ApaG is a small bacterial protein with a fold built mainly of β-strands. The site considered here lies along the edge and face of a β-sheet, together with neighbouring loops and a short helical turn. The binder is a 69-residue miniprotein, varied one substitution at a time.

Target sequence: MSNTLTRGVRIIAEPRFVPEQSDPDSGLFVFGYHIIIRNEGETPVQLRSRHWIITNGEGAVEEVRGPGVVGYQPIIAPGESFQYVSGCPLDTPVGTLHGSFQMVEAQGNAFDARIAPFRLMVPNILQ

Starting binder sequence: MSMEELLEKYREYFSEEEYKEFELIIESFEEVKKKNPGEKLYAEFPEFTVVDNEESFEALLEKRKKELQ

Backbone model:
Amino acid sequence: MSNTLTRGVRIIAEPRFVPEQSDPDSGLFVFGYHIIIRNEGETPVQLRSRHWIITNGEGAVEEVRGPGVVGYQPIIAPGESFQYVSGCPLDTPVGTLHGSFQMVEAQGNAFDARIAPFRLMVPNILQ
Amino acid sequence: MSMEELLEKYREYFSEEEYKEFELIIESFEEVKKKNPGEKLYAEFPEFTVVDNEESFEALLEKRKKELQ
């Protein structure tokens, strides 16, 4: 789990392991994650793009950059949230995900809303 | 028709790896939606395509079918 506040924008990331979609015998470890972007500030913000950094259990790094969500760049009004789920398949039973959302305030000021690192981990696999 | 049923209907247009990836996202979407009733939620599929209901998901699947023809 990750919970970070940047200029009134709160980013919550909640990972889970998805055993029914995983195949450990073939090295497939599948994780879902739920993202909540909450505008706790007083002016609207717009999500322009996303930047993710994925590190597997062997230290291999992948970077992913994409446009906003929904094929549009949503505007999130004060007190409102934008929520989505996505997936992250890994070739190791553990990994790390972090990154940022590129946001723009009503006055045109751009900033990155940080997504603090959170662990993707198969529960109990090391027992 | 559910997203899971729609995905199965279009199975032949997916590799095994791609199909599992879509199943993951559908399962996550349904689980979070059940936990958070009444909240607007999106599901993000590969190439940054997002949907929030069965109709938009079927449109995504139809687009994939056409691209593979």

In the starting model, the binder's first strand pairs with the target strand running from F82 to S86. Its second helix lies across target V18, V30, H34 and V85, with the charged R16 and E20 alongside, and its second strand reaches the target loop containing V69 and V70. All structures and changes in binding described here come from computation, with none measured experimentally. Each round is compared with the current lead, which is initially the starting design.

## Round 1: E44F

E44, on the binder's first strand, forms a salt bridge with target R50, contacts Y84 and hydrogen-bonds to S86 and the V85 backbone. With phenylalanine in its place, predicted affinity is lower. The variant cannot be placed reliably on the target, but losing the negative charge opposite R50 is a plausible cause.

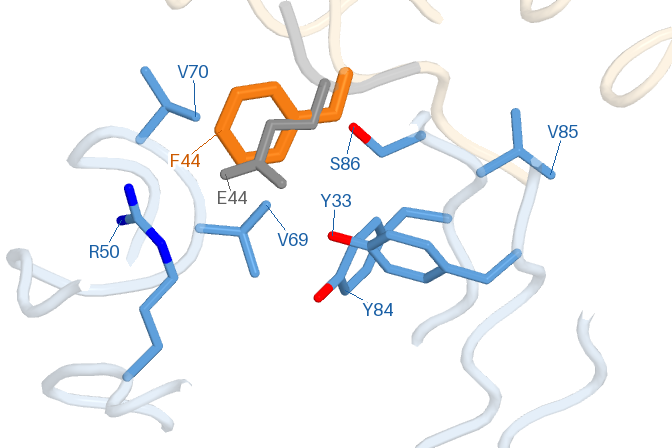
E44F, with the old side chain in gray, the new one in orange and target residues, including R50, Y84 and S86, in blue. Only one of the repeated predictions is pictured each time, with dashes for its possible hydrogen bonds; the description keeps to bonds found in a majority of the models.

## Round 2: L24E

On the second helix, binder L24 sits among target V18, Q21, V30 and G87. Changing it to glutamate gives a much lower predicted affinity and leaves the binding geometry uncertain. This largely nonpolar patch probably cannot repay the cost of stripping water from a carboxylate.

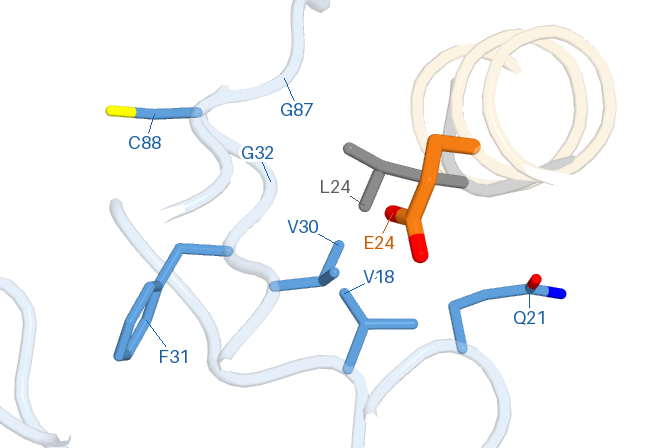
L24E overlaid on the lead's pose, near target V18, Q21, V30 and G87.

## Round 3: E39N

Asparagine replaces E39, a binder loop residue that hydrogen-bonds to target Q83. Predicted affinity falls sharply, and no dependable complex emerges. The shorter, neutral side chain may fail to reach Q83, or it may alter the shape of the loop.

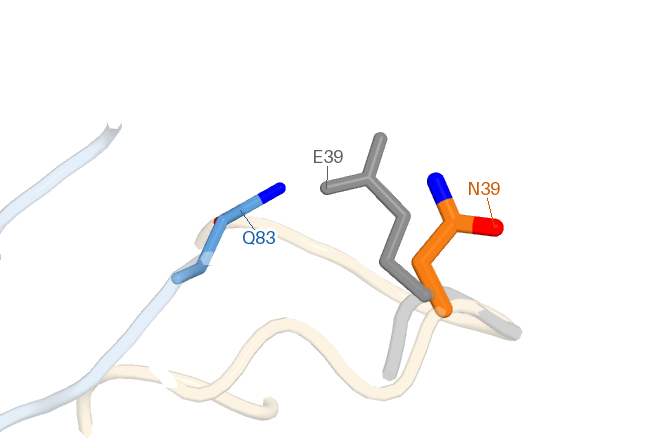
E39N superimposed on the lead's pose, beside target Q83.

## Round 4: F48M

F48, on the binder's second strand, rests against target R50, G66 and P67. Methionine here leaves predicted affinity essentially unchanged. M48 retains R50 and G66, gives up P67, and gains both packing and backbone hydrogen bonding with V70. These differences appear to cancel, and the lead keeps F48.

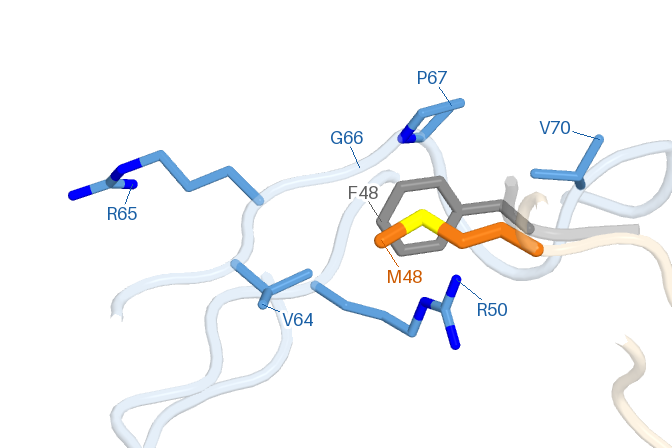
F48M with target R50, G66, P67 and V70.

## Round 5: E21M

This substitution puts methionine at binder E21, a second-helix position with no persistent target contact. The variant has a far lower predicted affinity and no well-defined placement. Interface contacts do not explain the result, although an effect on the binder's own helix is possible.

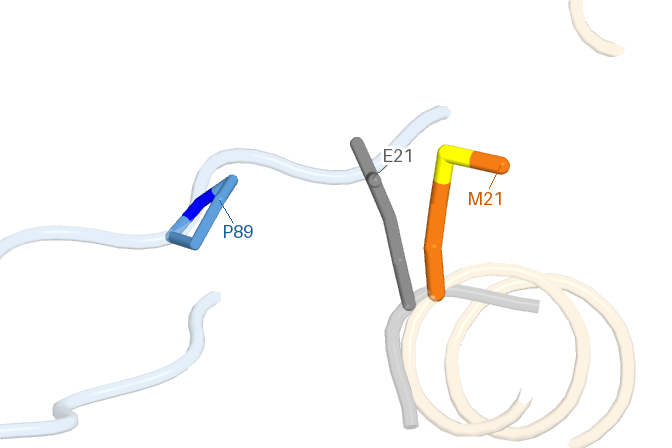
E21M overlaid on the lead's pose, with target P89.

## Round 6: Y42F

Binder Y42 lies against target F82 and Y84 while its backbone pairs with Q83 and V85. Phenylalanine removes only the hydroxyl group, and predicted affinity is higher. F42 preserves those interactions and also reaches target Y72, suggesting that a less polar ring settles better into this aromatic cluster. Y42F is carried forward in the current lead.

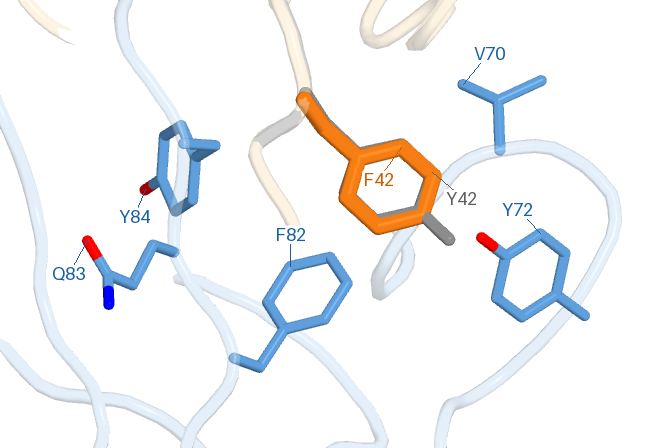
Y42F among target Y72, F82 and Y84.

## Round 7: L24A

In the current lead, L24 touches target V18, Q21 and V30. Trimming it to alanine lowers predicted affinity greatly, and the complex is no longer modelled with confidence. Alanine suits a helix and adds no charge, so the likely problem is that a methyl group is too small to cover the patch.

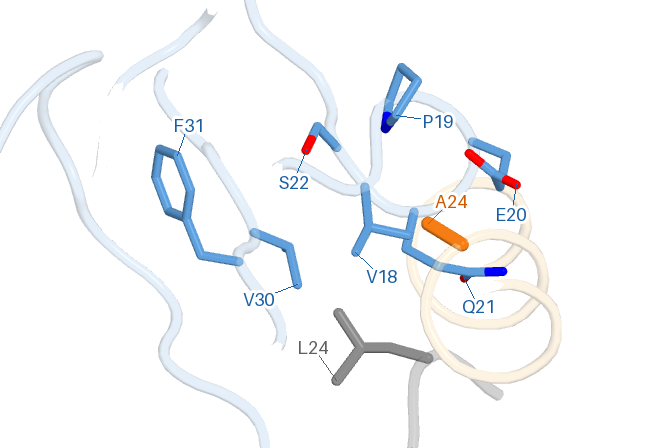
L24A placed on the lead's pose, near target V18, Q21 and V30.

## Round 8: V50K

Lysine is substituted for V50, which extends from the binder's second strand to target V69. Predicted affinity is much lower, with no trustworthy arrangement of the two chains. Valine favors strands and offers a compact nonpolar surface, and a long, charged side chain probably serves less well in both roles.

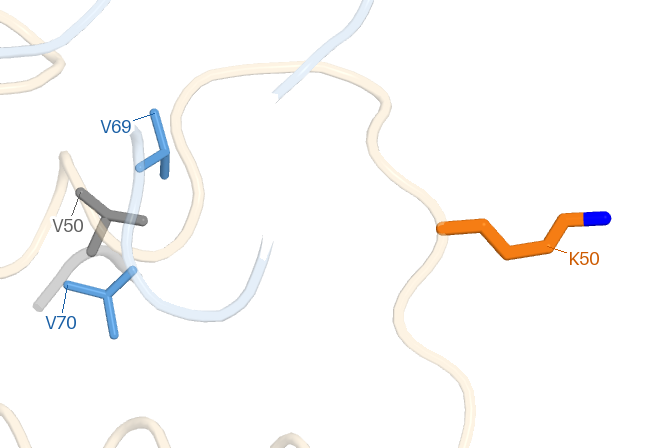
V50K overlaid on the lead's pose, beside target V69 and V70.

## Round 9: L41P

Binder L41, just before the first strand, contacts target Q83 and Y84. Proline at this position brings a large drop in predicted affinity, and the new contacts cannot be assigned. Its ring restricts the backbone and lacks leucine's reach, which could disturb both local packing and the adjacent strand pairing.

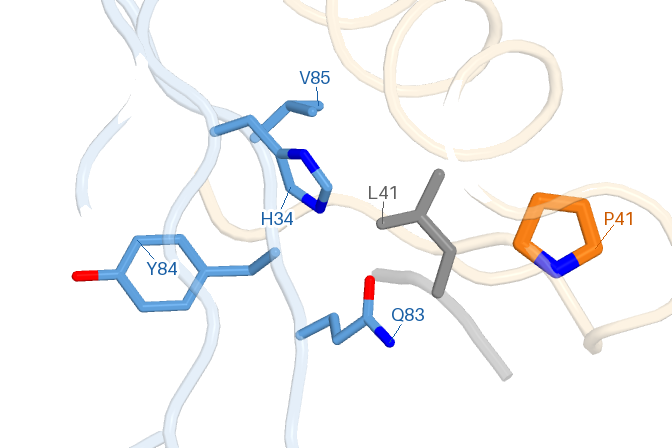
L41P superimposed on the lead's pose, with target H34, Q83, Y84 and V85.

## Round 10: L24K

Here lysine takes the place of binder L24 against target V18, Q21 and V30. Predicted affinity is far below that of the current lead, and the binding mode is unresolved. Since either charge and a small side chain all fare poorly, the position appears to need nonpolar bulk.

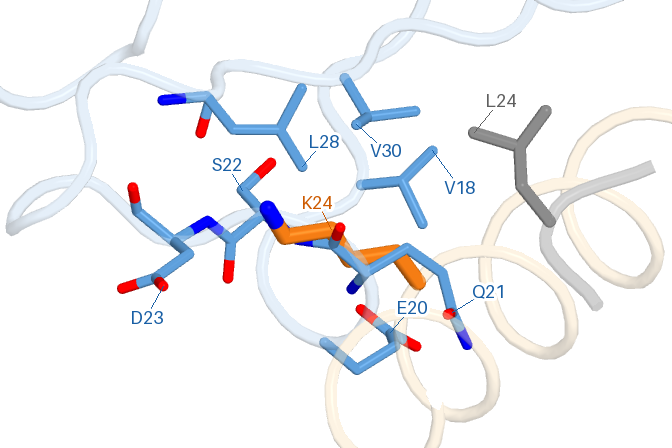
L24K placed on the lead's pose, near target V18, E20, Q21 and V30.

## Round 11: I25L

I25, on the binder's second helix, only grazes target V85, S86 and G87. Exchanging it for its isomer leucine yields a much lower predicted affinity and no reliable complex. Such light contacts do not account for the size of the effect, which may instead reflect how side-chain branching fits within the binder.

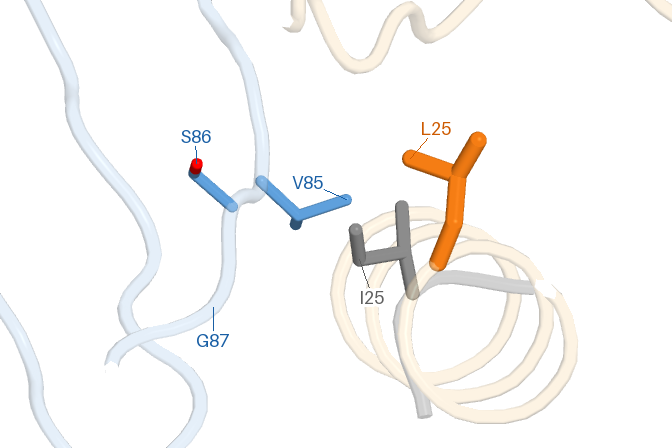
I25L overlaid on the lead's pose, alongside target V85, S86 and G87.

## Round 12: F48D

Aspartate replaces binder F48, which in the current lead covers target R50 and V64 through P67 and pairs with the V70 backbone. Predicted affinity drops steeply, leaving the binder's position in doubt. Methionine is tolerated here, so a sizeable nonpolar side chain seems more useful than a short acidic one, even near an arginine.

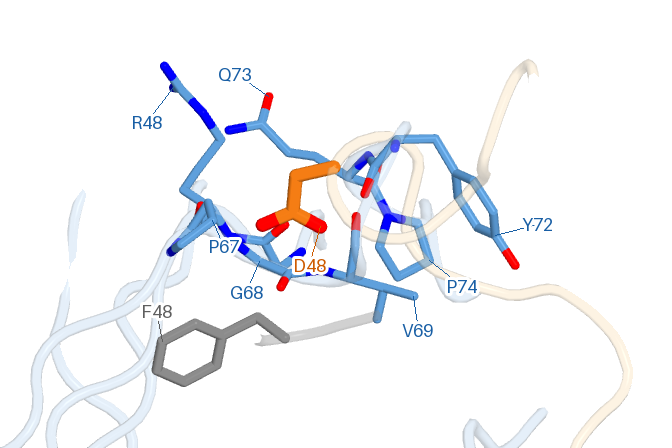
F48D superimposed on the lead's pose, with target P67, G68, V69 and Y72.

## Round 13: F42Q

Binder F42 sits among target Y72, F82 and Y84, with its backbone bonded to Q83 and V85. When it becomes glutamine, predicted affinity is far lower and no convincing bound structure is obtained. Glutamine could in principle make the same backbone bonds, which points to the missing aromatic ring as the cause.

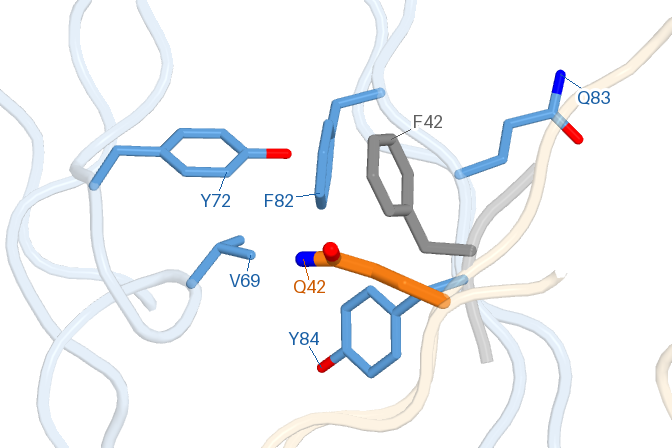
F42Q placed on the lead's pose, near target Y72, F82 and Y84.

## Round 14: T49G

T49, on the binder's second strand, makes only glancing contact with target V70. Replacing it with glycine gives a much higher predicted affinity. G49 itself still just brushes V70, but binder E44 now contacts target V69 and V70, and binder E27 gains a salt bridge to target R16, while binder F48 loses target V64. Removing the side chain or freeing the backbone may let the whole binder seat differently. T49G joins Y42F in the current lead.

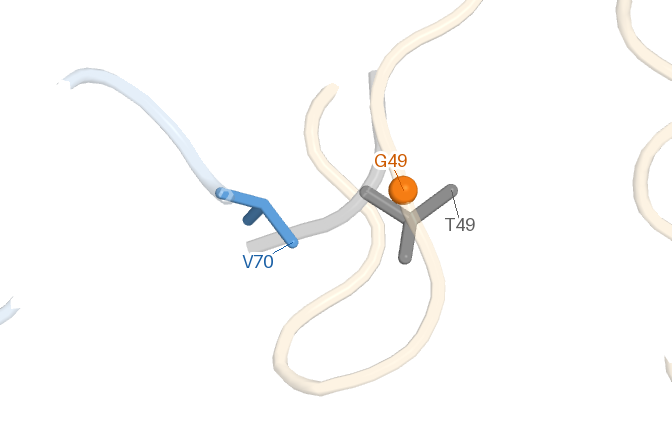
T49G beside target V70.

## Round 15: E44H

Histidine replaces binder E44, which now contacts target V69, V70, Y84 and S86, hydrogen-bonds to V85 and S86, and forms the salt bridge with R50. The result is a lower predicted affinity. H44 keeps the packing and hydrogen bonds but loses the salt bridge, and binder L24 loses contact with target Q21. Together with E44F, this suggests that the charge pairing with R50 matters in its own right.

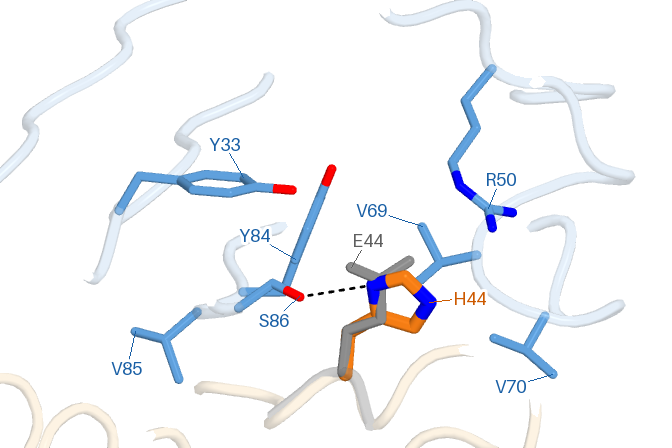
E44H with target R50, V69, V70, Y84 and S86.

## Round 16: F45K

F45, on the binder's first strand, has only marginal contact with target V70. The lysine variant is much lower in predicted affinity and cannot be positioned with confidence. Direct contacts offer little explanation, though the phenyl ring may help to support the binder's fold.

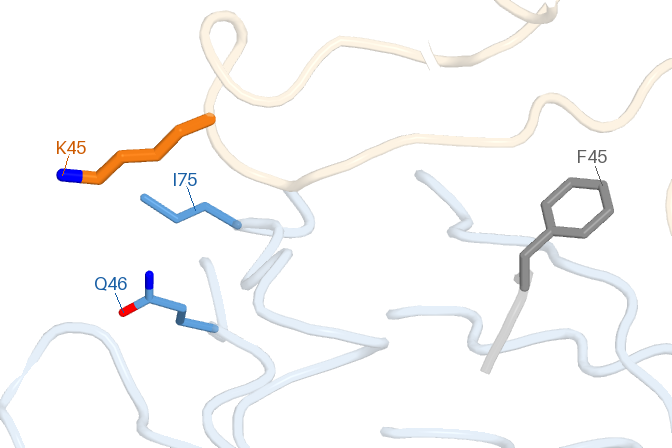
F45K overlaid on the lead's pose, with target Q46 and I75.

## Round 17: S28V

Valine is introduced at binder S28, a second-helix residue that touches target V85 in the current lead. Predicted affinity rises. V28 contacts target G32 as well as V85, plausibly filling the space above the glycine with nonpolar surface. Elsewhere, binder L41 regains contact with target V85, and binder E27 trades its salt bridge with target R16 for a hydrogen bond to Q21. S28V is retained in the current lead.

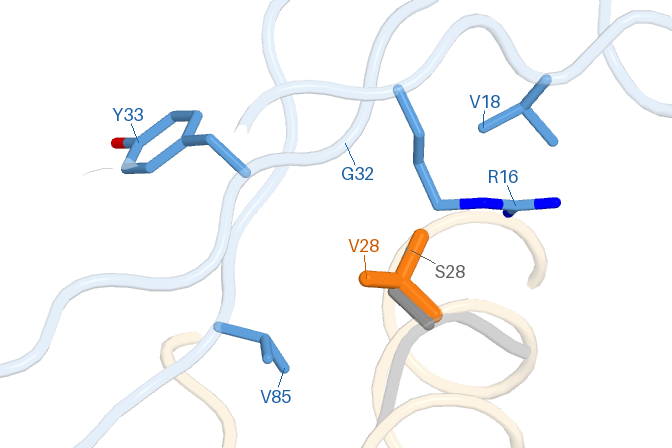
S28V near target R16, V18, G32 and V85.

## Round 18: L41F

Binder L41 now lies along target Q83, Y84 and V85. With phenylalanine there, predicted affinity is lower. F41 still touches Q83 and V85 but no longer Y84, so the larger, flat ring probably follows this stretch of strand less closely than leucine does.

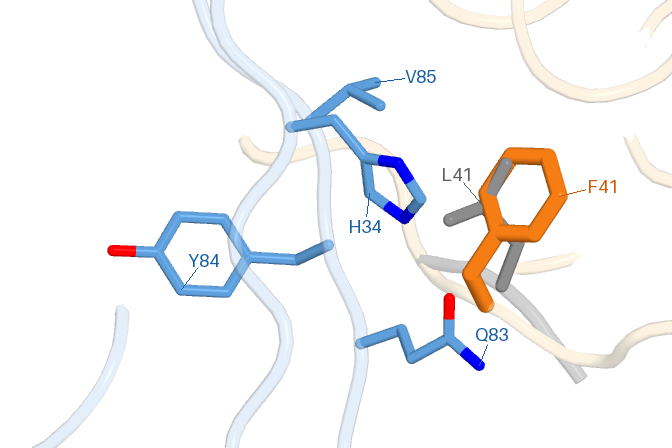
L41F with target H34, Q83, Y84 and V85.

## The preferred design and its interface

The highest-ranked design is S28V/Y42F/T49G. Its predicted affinity is much higher than that of the starting binder, and its interface is modelled with confidence.

Final binder sequence: MSMEELLEKYREYFSEEEYKEFELIIEVFEEVKKKNPGEKLFAEFPEFGVVDNEESFEALLEKRKKELQ

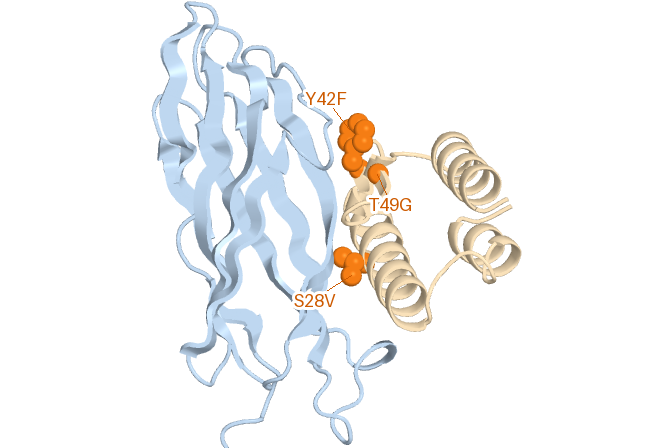
The whole final complex, with ApaG in pale blue, the binder in pale orange and the S28V/Y42F/T49G substitutions as orange spheres.

The predictions favor a binder that pairs a strand with the backbone of target Q83 and V85 and supports it with well-matched side chains. Binder position 42 does best with phenylalanine against target Y72, F82 and Y84, and position 44 with glutamate opposite target R50. In the preceding binder loop, glutamate is preferred to asparagine at 39, and leucine to proline or phenylalanine at 41.

On the binder's helix, the models favor leucine at 24 over target V18 and V30, and valine at 28 over target G32 and V85. Binder F29 and V32 extend this nonpolar face, and binder E31 pairs with target R16, although these positions are untested. On the second strand, glycine is favored at 49 and valine at 50. Position 48 accepts phenylalanine or methionine in the background tested, but is not among the steady contacts of the final model.

The predictions argue against charge at binder position 24, aspartate at 48, lysine at 50, and loss of nonpolar bulk at 24 or 42. They also favor keeping binder E21, I25 and F45, where the substitutions tried are costly despite little or no direct contact with ApaG.